# Substitutions in a minibinder against a cyanobacterial NYN domain protein

The target, an NYN domain-containing protein from Cyanophyceae: MSFNKHFSSGIEPIKYLFIDGGSLDSVLATFSKELFGDRELEINYYHLAKGYQKVFYYDCLPVKKEGENELAYKSRIKPKIELFNHLKSLDRFHVYEGTARFRDKNKGQEQKQVDIMIAVDMLTHSFRRNMQEATLLTGDLDFKPLIDALVQDGMHVELWYPKGKANYELVDAADSRKPLTIGTVQHWFTKSFQSKMNLPDTSQVQNVTLGMEWSEIVKIEKKTYSAFFYENKGLYAAVVPNKDGGNYLHRHDDLNQLKFYVEHLYGLDIYRPNDF

The starting minibinder, 93 residues long: MEVNDEGLNVEPFDHIAEALKDPEPWAYPVLDVFFSIASKMDLEDVKDGVKYILLKAYEGEYEDLFEGAEIESVEDLRKILHRALDEVLRRRR

In silico complex, binder last:
Amino acid sequence: MSFNKHFSSGIEPIKYLFIDGGSLDSVLATFSKELFGDRELEINYYHLAKGYQKVFYYDCLPVKKEGENELAYKSRIKPKIELFNHLKSLDRFHVYEGTARFRDKNKGQEQKQVDIMIAVDMLTHSFRRNMQEATLLTGDLDFKPLIDALVQDGMHVELWYPKGKANYELVDAADSRKPLTIGTVQHWFTKSFQSKMNLPDTSQVQNVTLGMEWSEIVKIEKKTYSAFFYENKGLYAAVVPNKDGGNYLHRHDDLNQLKFYVEHLYGLDIYRPNDF
Amino acid sequence: MEVNDEGLNVEPFDHIAEALKDPEPWAYPVLDVFFSIASKMDLEDVKDGVKYILLKAYEGEYEDLFEGAEIESVEDLRKILHRALDEVLRRRR
């Protein structure tokens, strides 16, 4: 008898997810470059969409570069076309494209079209009471007025934002917030990609005992953390002390990836004027 | 009005037209946010978009609001859409 109650559960709100595709693409590209040697990340979008009844994805195709021949252009945009087709094939996903006009000299017009569609859709769904909570994935400060309007109207707005890259005024405008971190994003990866990805490992230890063959090569002191980097014949370890005693230990086979990983995990989510 | 081959992407304006087809008084704040973004766009594009919105939402009934009008800014287009919305809401009382 309570199957509908379990399925709809009185504790689970109706939630819609609105994705600024440019912001998501930028986050994924950063991780590809800094952690995965420019490998294309394999995302299971149902993992990203977990807990949402509808997902709205907004993006545009790249414009042709000056002097780019037609074959090179088609090759460059093909992955995004395949992404759009894939997303359109998924349950609960709705894909909307902004495109440049051929007479439009201002390249910023494509993003403005995306911004219009996001803003109109979020306000319309909110006013029609189609959703109880809204999540917006963006790092673009231009969305602050939209968030302000939704929050003032009583919509619960959660912001998913690029860690360390979003303006604090955007993030503070939302009711709740989630920094997009490698910790979050790796849960979106396909099982295939997870089985072959090579991220730094993580362990918590009370005392670090690396042995005499490990040499300290880098020491980093930041406001939120200290990190000590060690090397042994092409293997690397990062030690991040905990204020209460104990340590986080990360090991990896690439120093630059390990440095990015540590700064990413232990650096600030949002930089405010007082942090400088 | 044709979905145009001149390079105007009409999809953003479809979203607005859909919001305006069965409007409630909250359509005014939706238009306000639309025009706050559109004020940063090329005026000719916004003008074509507003004509498209009126065609899609109201089957062209209010295109005569452009007759004799001097469209010198996005504000002029905002007034046209607001007037159309005023009349649609008045008829629905």

The site is mostly helical. The target's Ile116, Met117, Val120, Leu123 and Phe127 form a hydrophobic strip, bordered by Tyr96, Lys112, Asp121, Arg128 and a loop carrying Arg101. The binder meets it mainly through its first two helices and nearby loops. All structures and binding effects here, however plausible, are computed rather than measured.

## 1. G7S+L8I+F34N

For G7S+L8I+F34N, the predicted effect on binding is strongly unfavorable. In the starting binder, Leu8 rests against the target's Arg101, Gly7 grazes it, and Phe34 in helix 2 covers the target's Ile116. The variant cannot be placed reliably, so its contacts are unknown. Putting polar asparagine on a hydrophobic patch is a plausible cause, but the two loop substitutions may contribute. The start remains the working design.

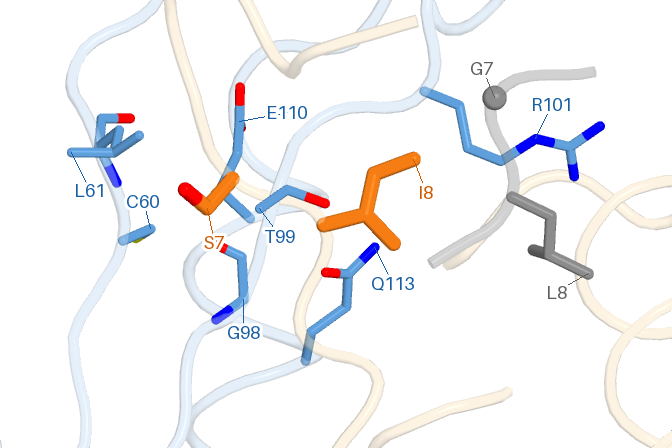
L8I and G7S laid onto the earlier pose near the target's Thr99, Arg101 and Gln113, with old side chains gray, new ones orange and target residues blue. Throughout, dashed lines are the polar contacts of just the one model drawn; the text counts only contacts that most of the models share.

## 2. H15I

H15I is predicted to be unfavorable for binding. His15, in binder helix 1, lies against the target's Tyr96 and Met117 and hydrogen-bonds to its Asp121. Isoleucine keeps Met117 and reaches the target's Val120, but offers the carboxylate no partner. The binder's Asn9 also loses its hydrogen bonds to the target. These polar losses probably outweigh the new packing, and histidine stays.

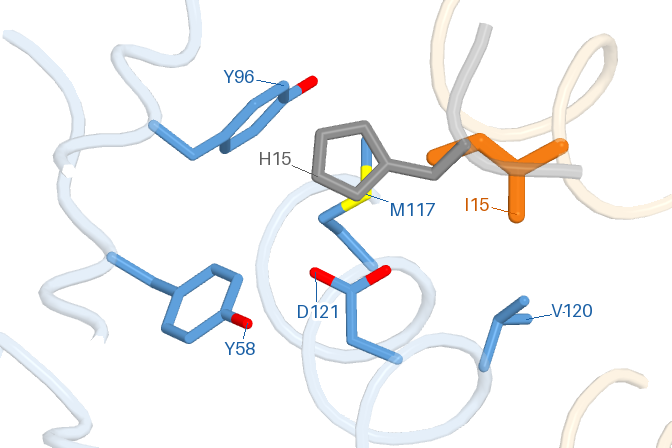
H15I beside the target's Tyr96, Met117, Val120 and Asp121.

## 3. N9I+V33A+D45G

The binder bearing N9I+V33A+D45G is expected to stick about as well as the working design. Loop residue Asn9 gives up hydrogen bonds to the target's Gln113 and Glu97 backbone, Ala33 in helix 2 hardly reaches the target's Leu123, and Gly45 in helix 3 loses the salt bridge to the target's Arg101. These contacts seem dispensable here, although opposing effects could cancel. None of the substitutions is kept.

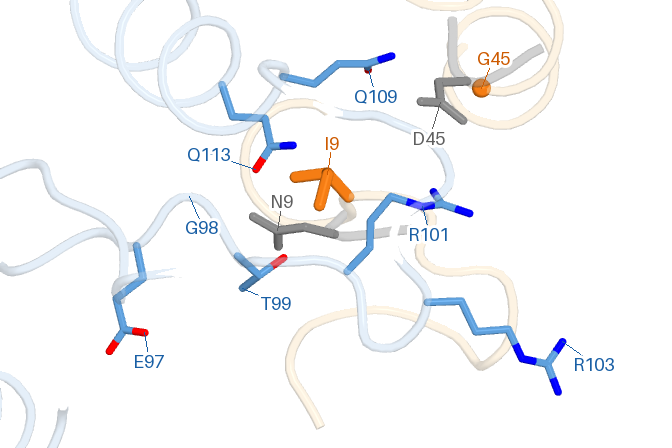
N9I and D45G with the target's Glu97, Thr99, Arg101 and Gln113.

## 4. K40H

K40H is worth a look, because it hardly moves predicted binding. Lys40 in binder helix 2 leans on the target's Lys112, whereas histidine only brushes it. Contact between two positively charged side chains may be worth little to begin with. The working design keeps lysine.

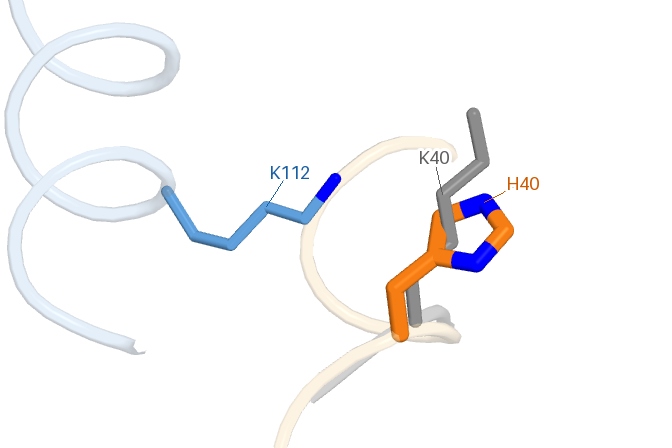
K40H next to the target's Lys112.

## 5. W26A

Once W26A is introduced, the modelled interaction weakens. Trp26, early in binder helix 2, spreads across the target's Thr124, Phe127 and Arg128. Alanine reaches only Phe127, and the binder's Pro29 loses its own contact with that ring. The broad indole probably covers this end of the strip in a way a methyl group cannot, and tryptophan is retained.

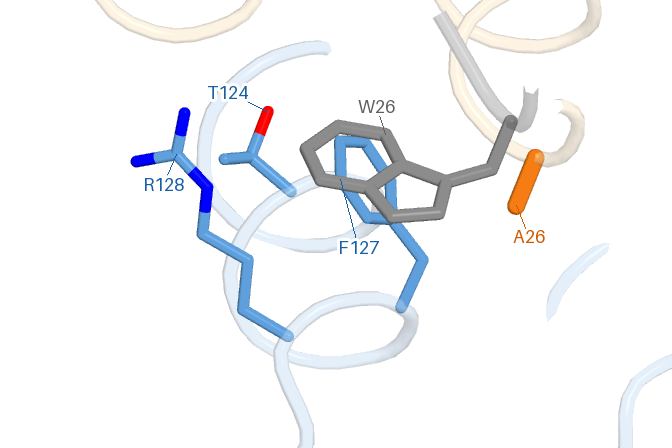
W26A facing the target's Thr124, Phe127 and Arg128.

## 6. L8V

Evaluated for its effect on binding, L8V gets a favorable prediction. At this binder loop position, valine sits against the target's Arg101 just as leucine does. Meanwhile, the binder's Asn9 loses its hydrogen bond to the target's Gln113, and the binder's Asp45 its salt bridge to Arg101. The contacts don't explain the gain, but L8V enters the working design.

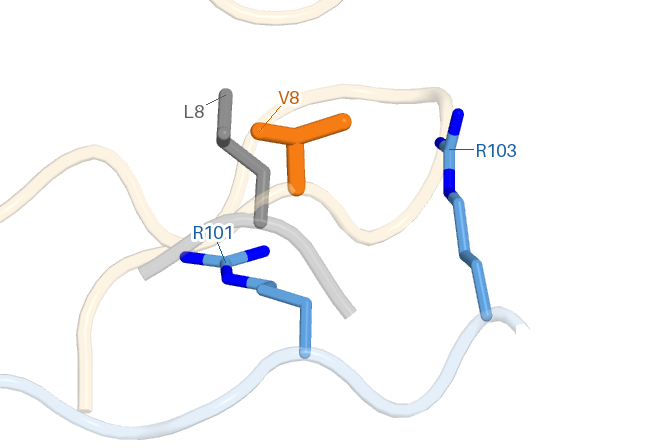
L8V near the target's Arg101 and Arg103.

## 7. I37V

I37V is computed to be highly unfavorable for binding. Ile37 in binder helix 2 fits against the target's Asp115 and Ile116, while valine holds only Ile116. That is a large penalty for one carbon, suggesting a close fit that needs isoleucine's reach. Valine's lower helix propensity may add to the cost. Isoleucine stays.

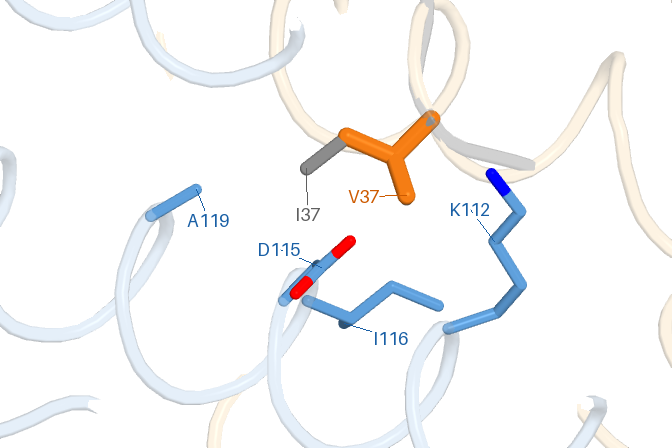
I37V with the target's Lys112, Asp115, Ile116 and Ala119.

## 8. E6K

With E6K, the binder is predicted to hold the target about as well as the working design does. Glu6, in the binder's opening loop, has no lasting target contact, and lysine merely skims the target's Arg103. The binder's Asn9 regains its hydrogen bond to the target's Gln113 without evident benefit. The position seems too peripheral for charge to matter much, and E6K is dropped.

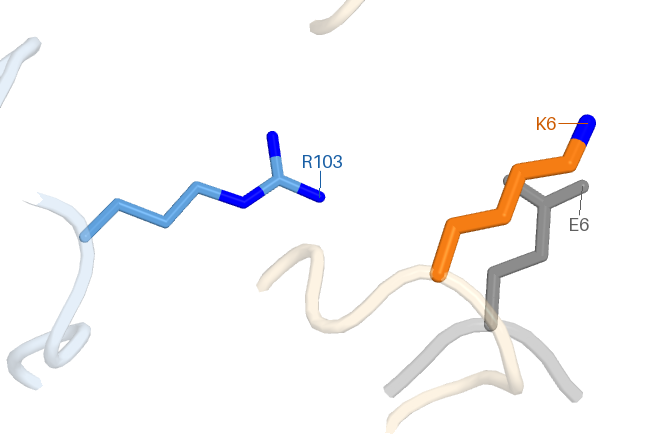
E6K near the target's Arg103.

## 9. E18Q

E18Q deserves a look, because it leaves computed binding essentially where it was. At this position in binder helix 1, both glutamate and glutamine make only glancing contact with the target's Arg128. With no salt bridge to break, removing the charge apparently costs little. The working design is unchanged.

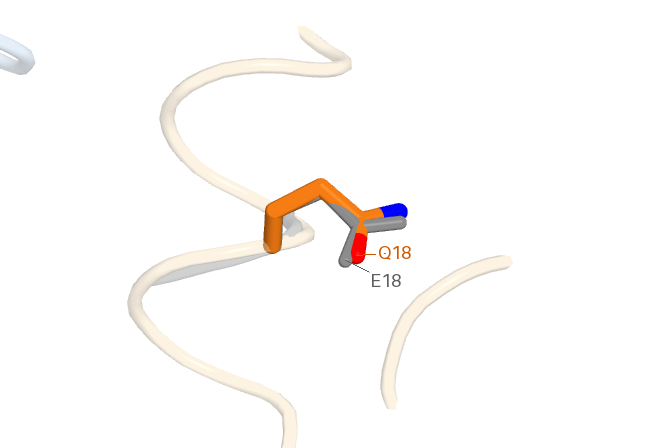
E18Q on the binder, with no target residue close enough to draw.

## 10. V8E+E11Q+A19L

Once V8E+E11Q+A19L is introduced, the predicted interaction strengthens. In the binder's loop, Glu8 lets go of the target's Arg101, and Gln11 trades faint contact with the target's Tyr96 and Glu97 for faint contact with Thr99. In helix 1, Leu19 grazes the target's Thr124 and Arg128, much as alanine does. Nothing here clearly accounts for the improvement, and no single substitution can take the credit. All three are carried forward.

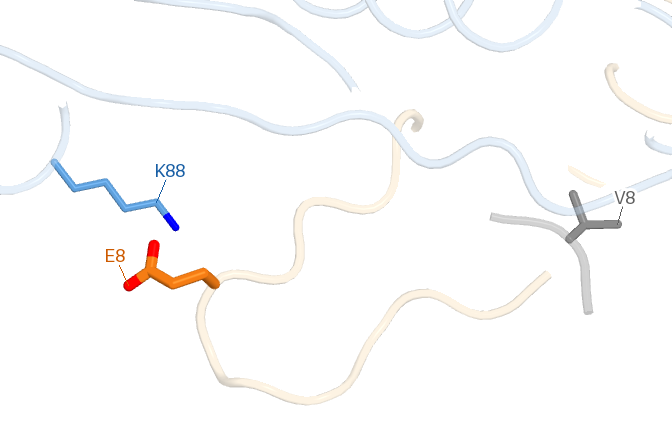
V8E and the target's Lys88, with the old binder laid onto the new pose.

## 11. A38L

For A38L, the computed call on binding is unfavorable. Ala38 in binder helix 2 scarcely meets the target's Ile116, and leucine presses against it. Some contacts appear elsewhere, while the binder's Lys40 leaves the target's Lys112. Since the binder's Phe34 and Ile37 already attend to Ile116, extra bulk may crowd the area. Alanine stays.

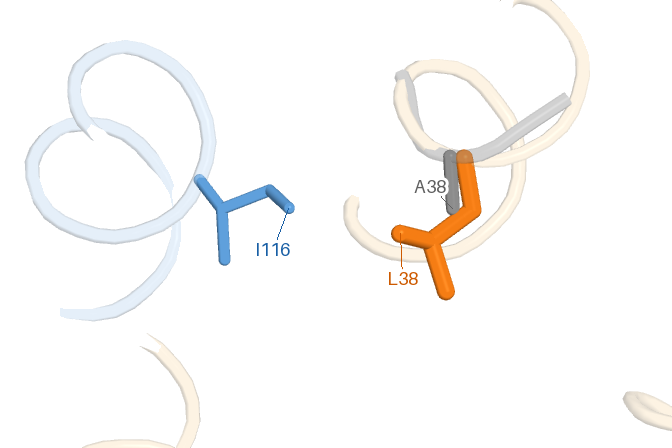
A38L beside the target's Ile116.

## 12. H15R

H15R is predicted to be favorable for binding. In the working design, His15 contacts the target's Tyr96 and hydrogen-bonds to its Asp121. Arginine instead lies along the target's Met117 and Val120 and forms a salt bridge with Asp121. Isoleucine reaches the same hydrophobic pair in trial 2 yet fares worse, so the likely advantage is combining that packing with a charged partner for the carboxylate. H15R joins the working design.

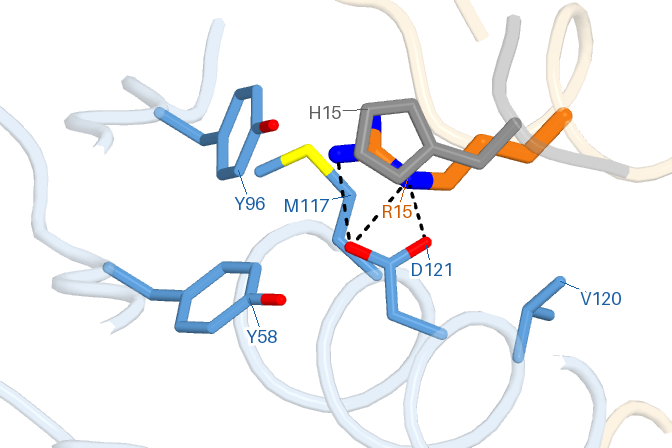
H15R among the target's Tyr96, Met117, Val120 and Asp121.

## 13. E8L

The binder bearing E8L is expected to stick about as well as the working design. This restores the original loop residue, but neither glutamate nor leucine now keeps hold of the target. The binder's Asn9 gains contacts with the target's Thr99 and Gln113, again without clear benefit. Position 8 shows no simple side-chain preference, and glutamate stays.

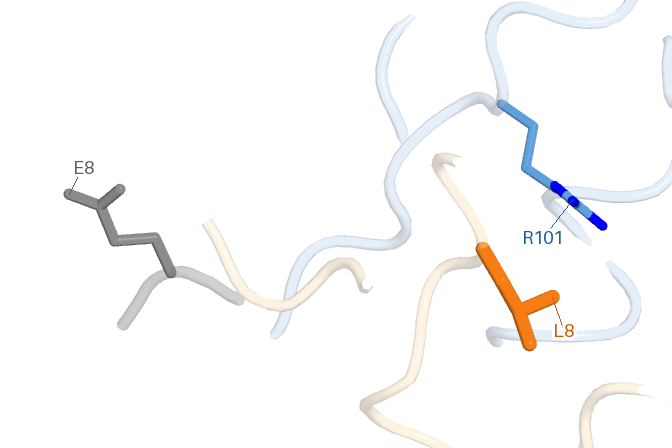
E8L and the target's Arg101, with the old binder laid onto the new pose.

## 14. V30Q

V30Q is worth a look, because it severely impairs predicted binding. Val30 in binder helix 2 nestles among the target's Val120, Leu123 and Phe127. Glutamine still contacts the latter two and adds hydrogen bonds to the target's Thr124 and Val120 backbone. Those bonds probably fail to repay the cost of burying a longer, polar side chain in a hydrophobic spot. Valine is retained.

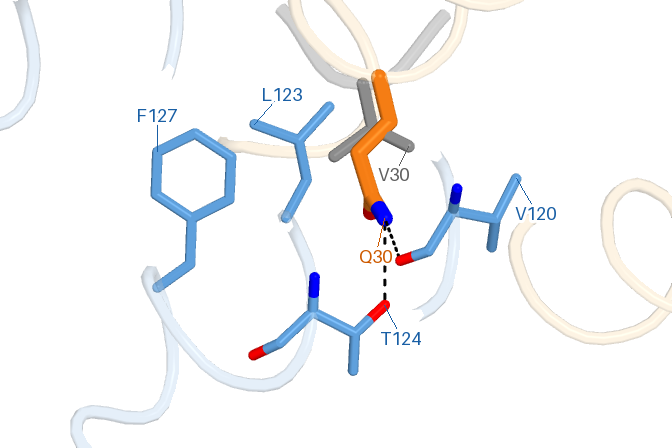
V30Q with the target's Val120, Leu123, Thr124 and Phe127.

## 15. R15K+W26L+M41S

Once R15K+W26L+M41S is introduced, the modelled interaction weakens sharply. The binder's Lys15 keeps the salt bridge to the target's Asp121 but loses Val120. Its Leu26 reaches only the target's Phe127, while loop residue Ser41 meets the target's Lys112 as methionine does. The binder also shifts, separating its Val30 from Phe127 and pairing its Glu24 with the target's Arg128. Trial 5 makes the lost tryptophan a suspect, but the effects cannot be separated. The set is discarded.

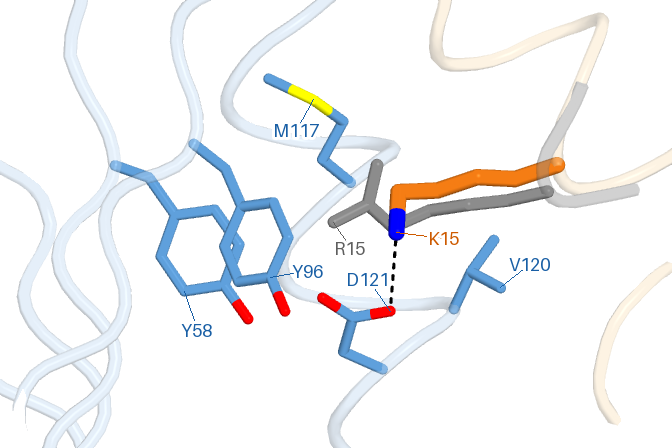
R15K beside the target's Met117, Val120 and Asp121.

## The final design and what the target wants

The best design comes from trial 12. It carries L8E+E11Q+H15R+A19L relative to the start and is predicted to bind far better, with a confidently modelled interface.

Its sequence: MEVNDEGENVQPFDRIAELLKDPEPWAYPVLDVFFSIASKMDLEDVKDGVKYILLKAYEGEYEDLFEGAEIESVEDLRKILHRALDEVLRRRR

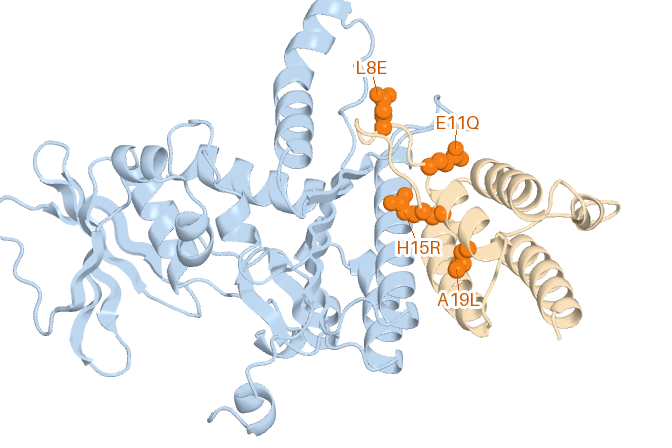
The final complex, with the target pale blue, the binder pale orange and the side chains that differ from the start as orange spheres.

The predictions favor close hydrophobic coverage of the target's strip by binder helix 2. That means a broad aromatic at position 26 over the target's Thr124, Phe127 and Arg128, a compact nonpolar residue at 30 against its Val120 and Leu123, and isoleucine at 37 against its Asp115 and Ile116. The binder's Phe34 probably helps too, though it is never changed alone. In helix 1, position 15 does best with arginine, which both covers the strip and pairs with the target's Asp121.

The predictions disfavor trimming binder positions 26 or 37, burying a polar group at 30, adding bulk at 38, or making 15 purely hydrophobic. Positions 6, 18 and 40 tolerate the substitutions tried, and changes in the opening loop can improve predicted binding for reasons the contacts do not reveal.